User: The target is a four helix bundle protein from Rubinisphaera, possibly one domain of it, and the binder is a 120-residue nanobody.

Target sequence: MRVIRLVSAMSDDMVSHVIKKQLLRSGTSVAANFREASRARSDAEFISKLGIVEQELDETLLWFELIVESKLIPHDRISELMKEADELLSIVVSAVIATKKRMK

Starting nanobody: EVQLVESGGGLVQPGGSLRLSCTTSTSISDIFVLGWYRQAPGKQRELVASIWSNGVTNYADSMKGRFTISRDNARNTVFLEMNNLTTEDTAVYYCNALRQGPGFSLETYWGQGTQVTVSS

Computed backbone of the complex, before any changes:
């Protein structure tokens, strides 16, 4: 995920500062919990960590949508990041669904 | 930087089988999850299967039972065995990897893709 580079490109006004801080928080949380999920020792831990990843990805997508609607950065620059976030969300959702089916 | 190289695509008749390979430039155990995606002409790229570093595997519902994802850590390779192929499986198949990047970032990598064509 390239959230850090996008934030560096944003303007330095007060609204941009709030969005930058939230993107950094959600993006680092995604990466940290993704790592923990990849090392989970039980199905319950795996689902728990991926649940956090899913929530933080949804929040990251929300912040991307606010950036687009506020015209803070050209749409072309952010559309690739949004596509990557959607593809990552697909992996997470698929993994959670399949794991829940196995836990029966 | 991680490089992904796909191979094993080609032309096959309906009902046939293919085995795709994705070789990574780094240890596969250092990658959180590898996935196979496919993109048919005029369609969006869709997830086919994934394999996580803890051994968990997942499949899209339409591929379940026909496709098998596996890995060989010693060769840094992930495989996709595709059986009972139909013309609807015709697509470019891409390998994708996710790993931890610097500063707790998550890095994504894509291969160049390998063409699979199912045609009589």
């Amino acid at each position: 995920m390239r959230v850090i580079r996008l934030v560096s490109a944003m303007s330095d006004d007060m609204v941009s500062h709030v969005i930058k801080k939230q993107l950094l928080r959600s993006g680092t949380s995604v990466a940290a919990n993704f790592r923990e999920a990849s090392r989970a020792r039980s199905d319950a831990e795996f689902i728990s960590k991926l649940g956090i990843v899913e929530q933080e990805l949804d929040e990251t997508l929300l912040w991307f949508e606010l950036i687009v609607e506020s015209k803070l950065i050209p749409h072309d620059r952010i559309s690739e990041l949004m596509k990557e976030a959607d593809e990552l969300l697909s992996i997470v959702v698929s993994a959670v669904i399949a794991t829940k089916k196995r836990m029966k | 930087e991680v490089q992904l190289v796909e191979s094993g695509g080609g032309l096959v008749q309906p009902g046939g089988s293919l085995r795709l390979s994705c070789t990574t430039s780094t240890s596969i155990s250092d990658i959180f999850v590898l996935g196979w995606y496919r993109q048919a002409p005029g369609k969006q790229r869709e997830l086919v299967a994934s394999i996580w570093s803890n051994g968990v595997t997942n499949y899209a519902d339409s591929m379940k039972g026909r496709f098998t994802i596996s890995r060989d850590n010693a060769r840094n390779t992930v495989f996709l065995e595709m059986n009972n192929l139909t013309t609807e499986d015709t697509a470019v198949y891409y390998c994708n990897a996710l790993r931890q990047g610097p500063g707790f970032s998550l890095e994504t990598y894509w291969g160049q893709g390998t063409q699979v064509t199912v045609s009589s």

How does the starting design sit?

Model: All structures and binding outcomes here are computational estimates, and none has been measured. Numbering runs sequentially along each chain, not by an antibody scheme.

The binder lies across a largely helical face. Its CDR2 Trp52 rests against target Phe34, Ser38, Phe46, Leu50, Ile91 and Ala95, while its Ser53 and Asn54 hydrogen-bond to the backbone around target Ser38. CDR1 and CDR3 also meet Phe34. From the framework, binder Arg45 and Asp61 form salt bridges with target Glu87 and Lys101.

Each candidate is compared with the reference, the leading design at that point. Changed residues are always the binder's, and the residues they touch are the target's.

User: The first candidate has L98V and Q100E in CDR3. Leu98 lies against Phe34, Leu88 and Ile91, and Gln100 hydrogen-bonds to Arg35. How does it fare?

Model: It outperforms the start in silico and becomes the reference, carrying both changes forward. Val98 keeps Phe34 and Leu88 but gives up Ile91, and Glu100 forms a salt bridge with Arg35. Charge pairing plausibly helps, though neither change is tested alone.

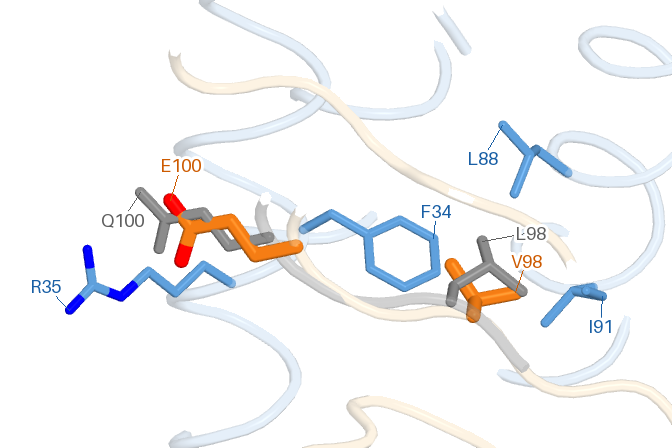
L98V and Q100E beside target Phe34, Arg35, Leu88 and Ile91, with old side chains gray, new ones orange and target residues blue. In every panel, a dashed line is a polar contact in that particular model; the discussion ignores those that don't recur across predictions.

User: What about F32L, V56R and E107W? Phe32 in CDR1 touches Phe34, Arg35 and Ser38, Val56 in CDR2 touches Phe46, and Glu107 in CDR3 has no lasting partner.

Model: In silico this outperforms the reference and replaces it, so all three changes stay. Leu32 retains Phe34 and Ser38, and Trp107 reaches Arg2. Arg56 keeps Phe46, forms a salt bridge with Asp43 and hydrogen-bonds to the backbone of Ala40 and Ser42, although it sits near the like-charged Arg102. The wider interface may explain the gain, but the credit cannot be divided.

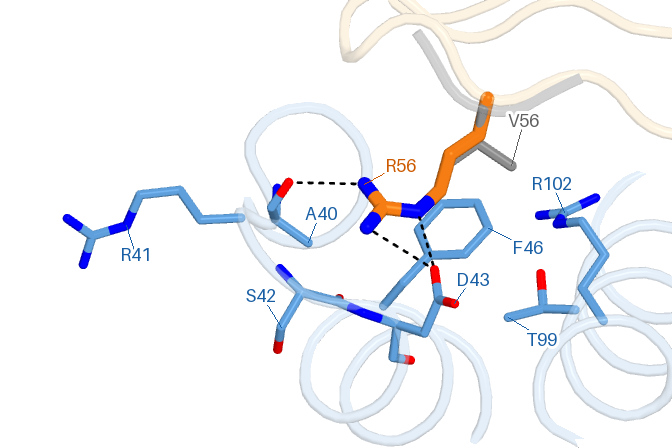
V56R with target Ala40, Ser42, Asp43, Phe46 and Arg102.

User: Next are G103N and L106Y in CDR3. Gly103 grazes Ile4 and Thr28. Leu106 sits against Ala31 and Phe34, with a backbone hydrogen bond to Met1.

Model: The pair underperforms by a wide margin in silico. Asn103 only brushes Ile4, and Tyr106 keeps the Met1 bond but trades Phe34 for Val30. Binder Val33 and Trp52 both lose Ile91. A bulky ring may shift the fit, or the loop may need glycine's flexibility.

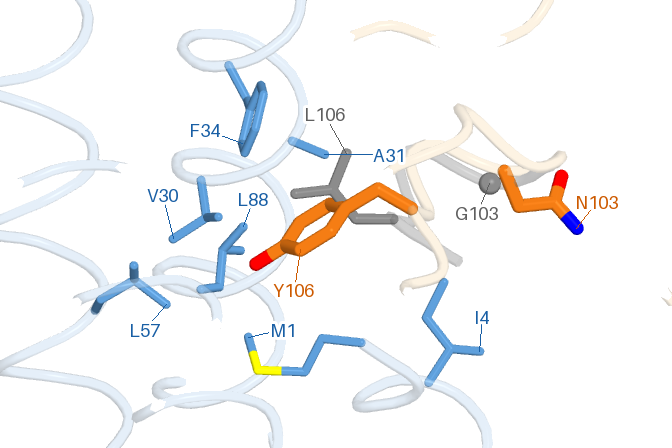
L106Y and G103N with target Met1, Ile4, Val30, Ala31 and Phe34.

User: And T57S with V98L? Thr57 in CDR2 bonds to Arg102 through its backbone, and Val98 touches Phe34 and Leu88.

Model: This candidate underperforms in silico. Both positions keep their partners, but binder Leu32 loses Phe34 and Val33 loses Ile91. The longer leucine may nudge CDR1 aside, though Ser57 could also contribute.

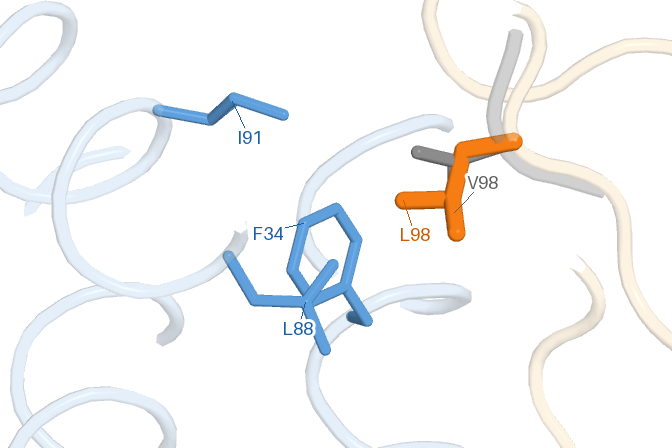
V98L with target Phe34, Leu88 and Ile91.

User: Suppose we make N54L and L106V. Asn54 hydrogen-bonds to the backbone of Ala37, Ser38 and Ala40, and Leu106 meets Met1, Ala31 and Phe34.

Model: The result is about level in silico, and the reference stays. Leu54 gives up those bonds and leans on Arg39. Val106 keeps leucine's partners and adds Leu88. Both swaps seem tolerated, unless one offsets the other.

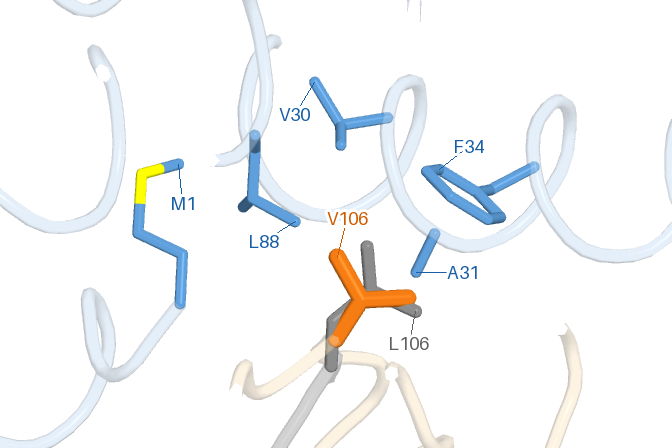
L106V with target Met1, Ala31, Phe34 and Leu88.

User: How about Y59L, S105P and L106I? Tyr59 in CDR2 skims Ser94, Ser105 in CDR3 skims Met1 and Ala31, and Leu106 has its backbone bond to Met1.

Model: Together they underperform in silico. Leu59 has no persistent contact, and Pro105 grazes Ile4 and Ala31. Ile106 touches Ala31, Phe34 and Leu88 but lacks the Met1 bond, perhaps because the neighbouring proline constrains the backbone.

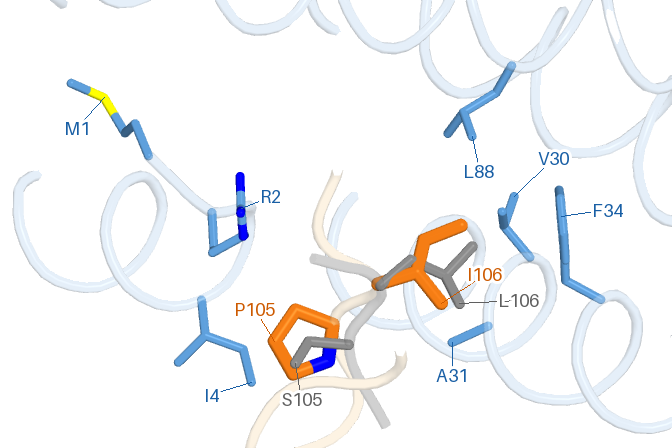
L106I and S105P with target Met1, Ile4, Ala31, Phe34 and Leu88.

User: What do V33T and S53R do? Val33 in CDR1 contacts Phe34 and Ile91, and Ser53 bonds to the Ser38 backbone.

Model: In silico, they roughly match the reference, which stands. Thr33 keeps only Phe34, and Arg53 hardly meets Ser38. Binder Asn54 gains a bond to the Ser38 backbone and Arg45 pairs with target Glu87, which may make up for the losses.

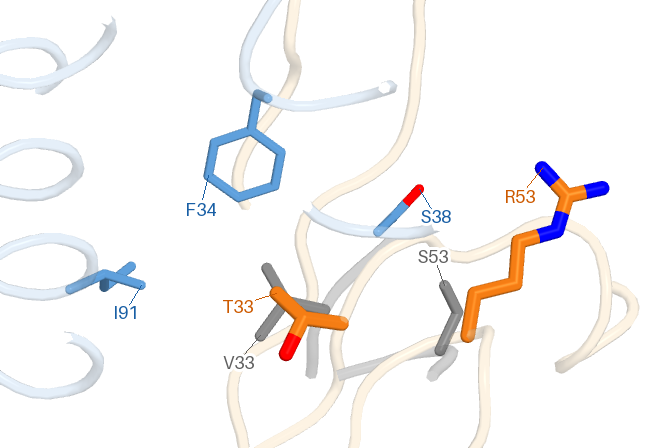
V33T and S53R with target Phe34, Ser38 and Ile91.

User: Consider F104G and W107E in CDR3. Phe104 rests on Thr28, and Trp107 on Arg2.

Model: That combination underperforms in silico. Gly104 merely brushes Ala31, and Glu107 brushes Met1 and Glu84. Removing both aromatic side chains probably costs useful buried surface, though their shares are unknown.

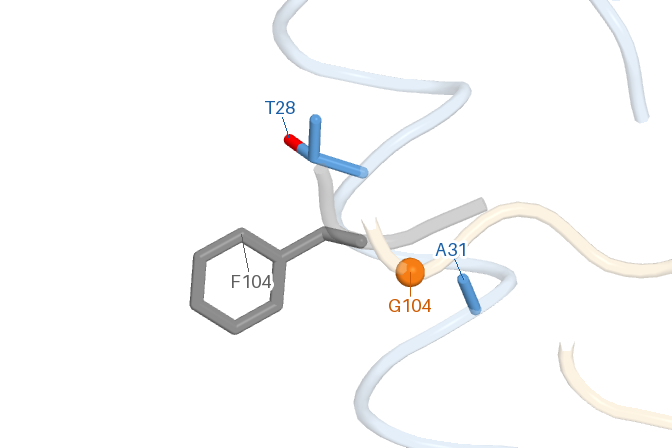
F104G with target Thr28 and Ala31.

User: Then L32F, S53A and V98L? Leu32 touches Phe34 and Ser38, Ser53 bonds to Ser38, and Val98 touches Phe34 and Leu88.

Model: The reference holds, as this candidate underperforms in silico. Phe32 adds Arg35 and Leu98 adds Ile91, while Ala53 loses the hydrogen bond and binder Arg56 lets go of Ser42. The contacts give no clear cause, but Leu98 again accompanies a decline.

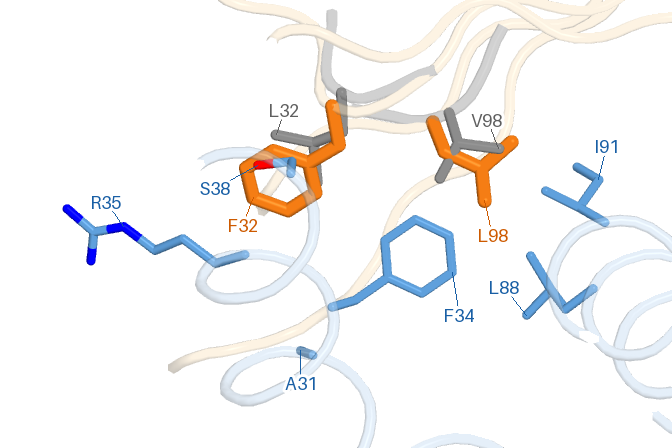
L32F and V98L with target Phe34, Arg35, Ser38, Leu88 and Ile91.

User: What happens with E100K and S105F? Glu100 has its salt bridge with Arg35, and Ser105 lightly touches Met1 and Ala31.

Model: In silico, the candidate underperforms. Phe105 finds Val3, Ile4, Gly27 and Thr28, but Lys100 has almost no contact with Arg35. Replacing an attractive charge pair with two positive charges likely outweighs the added packing.

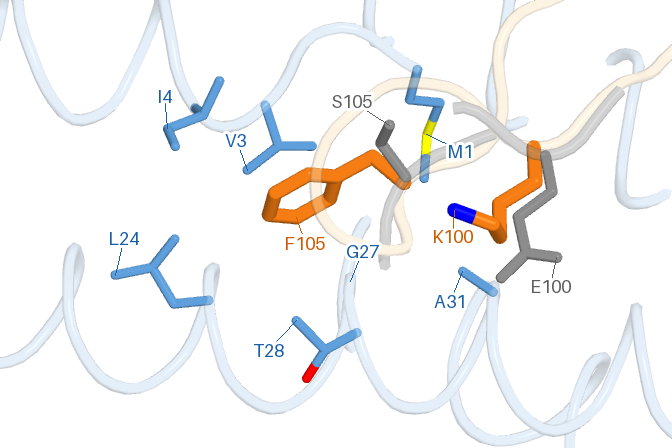
S105F and E100K with target Val3, Ile4, Gly27 and Thr28.

User: Take R56I and N58K in CDR2. Arg56 engages Ala40, Ser42, Asp43 and Phe46, and Asn58 lies against Ala95 and Ala98.

Model: These underperform heavily in silico. Ile56 only skims Asp43 and Phe46. Lys58 reaches Phe46 and Ala98 and hydrogen-bonds to Thr99, but puts its charge near Arg102. Binder Val33 and Trp52 also lose Ile91. Lost polar contacts and a shifted fit may add together.

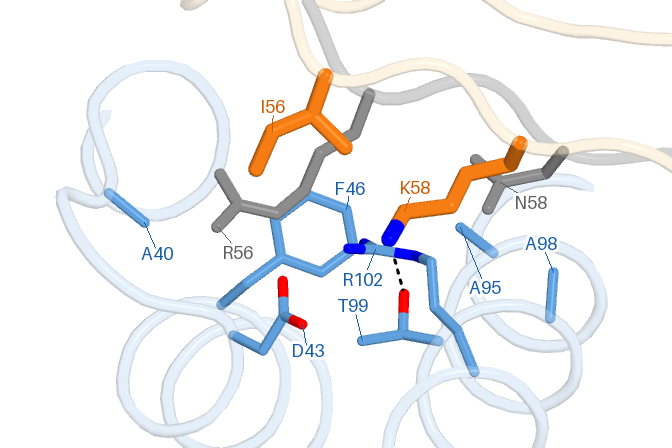
N58K and R56I with target Asp43, Phe46, Ala98, Thr99 and Arg102.

User: And N54P with F104N? Asn54 bonds to the backbone around Ser38, and Phe104 covers Thr28.

Model: This pair underperforms the reference in silico. Pro54 just grazes Ser38, binder Ser53 loses its bond there, and Asn104 hydrogen-bonds to the Thr28 backbone. Since Leu54 appears tolerated, proline's rigidity or the missing ring at 104 is a likelier cause than losing asparagine.

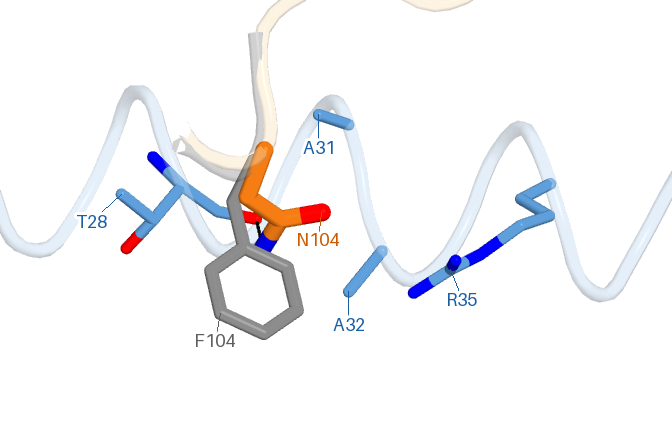
F104N with target Thr28, Ala31, Ala32 and Arg35.

User: How do N58Y and L106V fare? Asn58 touches Ala95 and Ala98, and Leu106 meets Met1, Ala31 and Phe34.

Model: They underperform in silico. Tyr58 leaves the alanines for Phe46, Thr99 and Arg102 and hydrogen-bonds to Asp43, while Val106 again adds Leu88. Val106 appears in an earlier level result, so suspicion falls on tyrosine, perhaps too large for this spot.

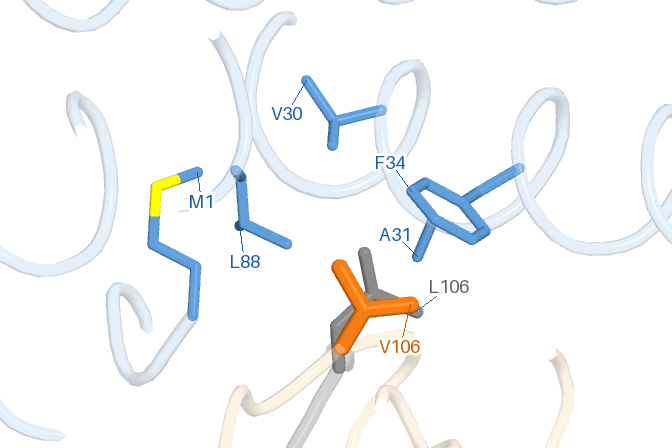
L106V with target Met1, Ala31, Phe34 and Leu88.

User: What of L32I and R56P? Leu32 contacts Phe34 and Ser38. Arg56 has the Asp43 salt bridge, bonds to Ala40 and Ser42, and touches Phe46.

Model: The candidate is on a par with the reference in silico and does not replace it. Ile32 keeps the same partners, and Pro56 retains only Phe46. Arginine's polar network therefore looks dispensable here, and the contacts do not explain why.

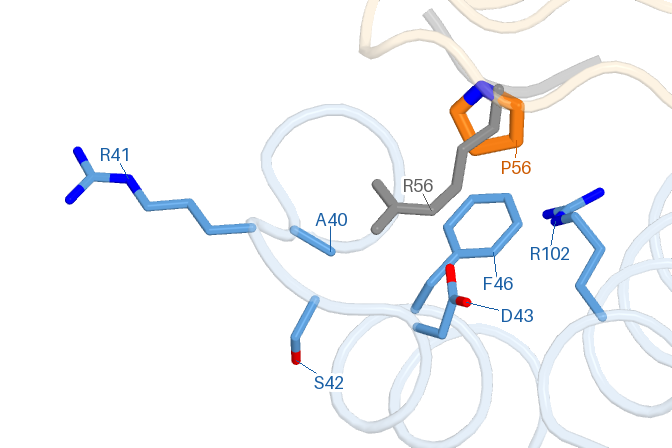
R56P with target Ala40, Ser42, Asp43 and Phe46.

User: Now T57N, L106F and Y109I. The Thr57 backbone bonds to Arg102, Leu106 meets Met1, Ala31 and Phe34, and Tyr109 in CDR3 brushes Arg2.

Model: In silico, this trio underperforms. Asn57 keeps the backbone bond, and Ile109 has no stable partner. Phe106 touches Val30, Ala31 and Phe34 but loses the Met1 bond. As with tyrosine, a ring here may fit awkwardly.

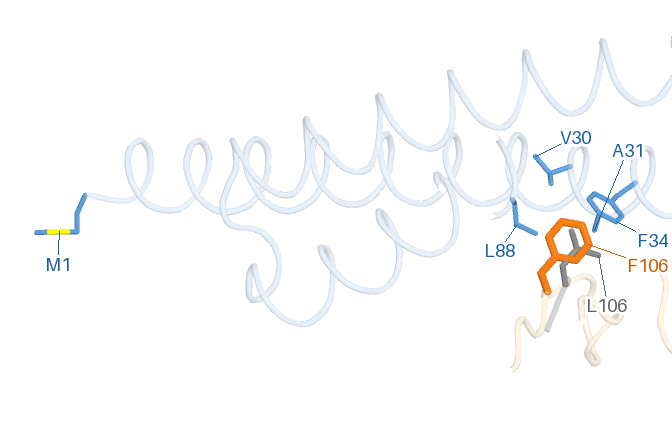
L106F with target Met1, Val30, Ala31 and Phe34.

User: What about R56V, V98I and F104G? Arg56 spans Ala40, Ser42, Asp43 and Phe46, Val98 touches Phe34 and Leu88, and Phe104 rests on Thr28.

Model: It underperforms by a long way in silico. Val56 keeps only Phe46, and Gly104 scarcely reaches Ala31. Ile98 gains Ile91 as binder Val33 loses it. Given the level result with Pro56, losing arginine is unlikely to be the whole reason, and the CDR3 changes probably contribute.

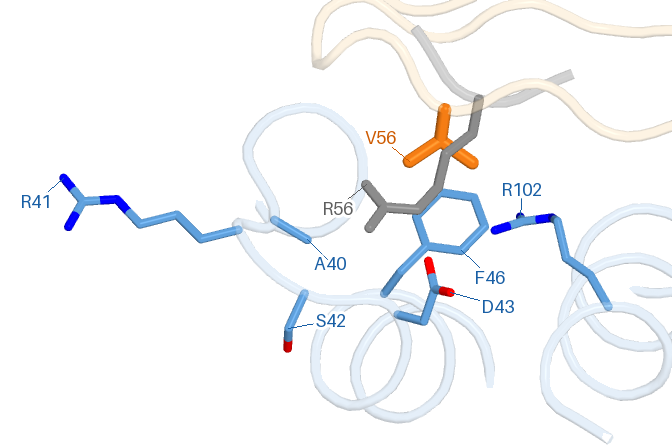
R56V with target Ala40, Ser42, Asp43 and Phe46.

User: Suppose L32P, E100M and L106A. Leu32 touches Phe34 and Ser38, Glu100 pairs with Arg35, and Leu106 meets Met1, Ala31 and Phe34.

Model: The set underperforms in silico. Pro32 keeps only Phe34, Met100 trades the salt bridge for Ala31 and Phe34, and Ala106 has just faint contact with Glu84 and Leu88. Any of these losses could matter.

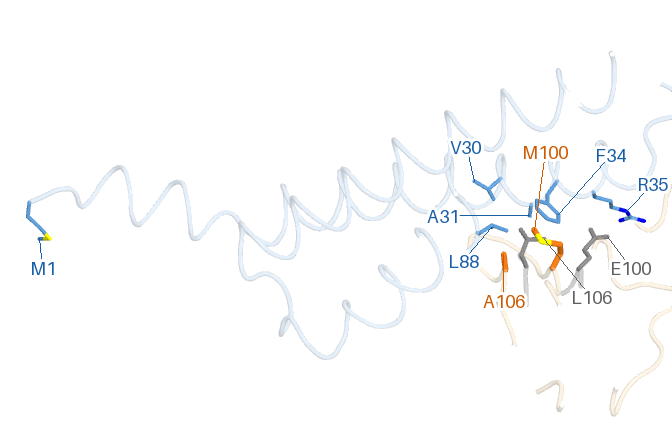
L106A and E100M with target Met1, Ala31, Phe34, Arg35 and Leu88.

User: And W52L with L106W? Trp52 touches Phe34, Ser38, Phe46, Leu50, Ile91 and Ala95, and Leu106 meets Met1, Ala31 and Phe34.

Model: The candidate underperforms severely in silico. The prediction settles on no reliable binding arrangement, so new contacts cannot be assigned. Leucine probably underfills the broad tryptophan site, and Trp106 may crowd its own.

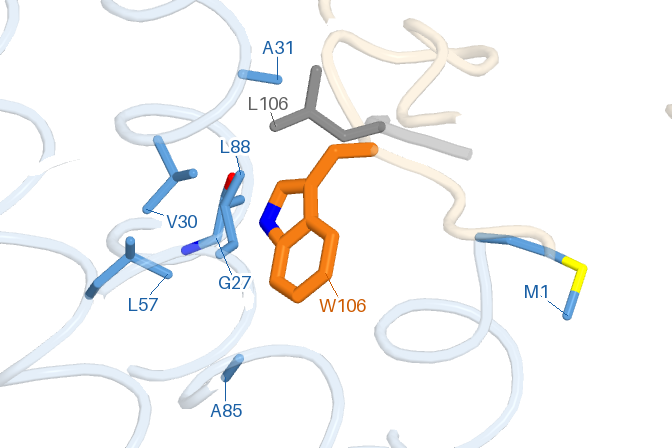
L106W with target Met1, Val30, Ala31 and Leu88.

User: What do S53A, V98P and L106G give? Ser53 bonds to Ser38, Val98 touches Phe34 and Leu88, and Leu106 meets Met1, Ala31 and Phe34.

Model: In silico, they underperform drastically. Ala53 loses its bond, Pro98 keeps valine's partners, and Gly106 holds no consistent contact. Binder Trp107 moves from Arg2 to Leu88, suggesting that CDR3 rearranges when proline enters and the leucine side chain goes.

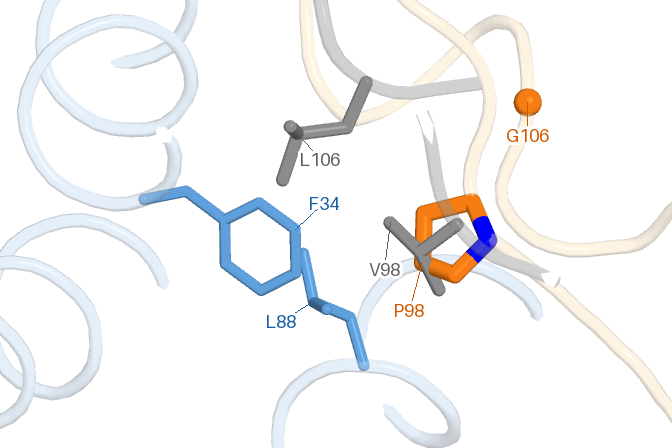
L106G and V98P with target Phe34 and Leu88, the old binder overlaid on the new pose.

User: Which design leads overall?

Model: The second candidate, carrying F32L, V56R, L98V, Q100E and E107W. It far outperforms the start in silico, and its predicted interface is moderately confident.

Final sequence: EVQLVESGGGLVQPGGSLRLSCTTSTSISDILVLGWYRQAPGKQRELVASIWSNGRTNYADSMKGRFTISRDNARNTVFLEMNNLTTEDTAVYYCNAVREGPGFSLWTYWGQGTQVTVSS

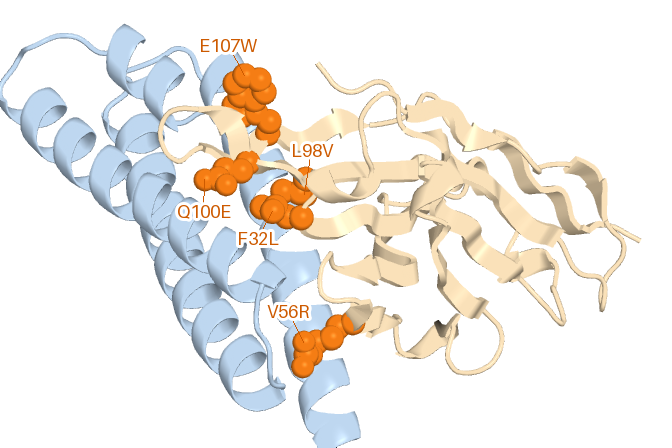
The whole final complex, with the target pale blue, the binder pale orange and side chains that differ from the start as orange spheres.

User: What does this target want from a binder?

Model: The predictions favor hydrophobic cover around target Phe34, Phe46, Leu88 and Ile91, with polar partners at the edges. Because the changes come in groups, each preference is an inference.

On the binder, that means a broad aromatic at 52, a compact valine at 98, and leucine or valine at 106, with its backbone bonded to target Met1. Leucine or isoleucine suits 32. The predictions also favor glutamate at 100 opposite target Arg35, aromatics at 104 and 107 against target Thr28 and Arg2, and the small asparagine at 58. Arginine at 56 complements target Asp43, though proline appears tolerated, and positions 33, 53 and 54 allow some variation.

They disfavor rings or very small residues at 106, larger residues at 58 and 98, a positive charge at 100, and stripping the aromatic side chains from 52, 104 and 107.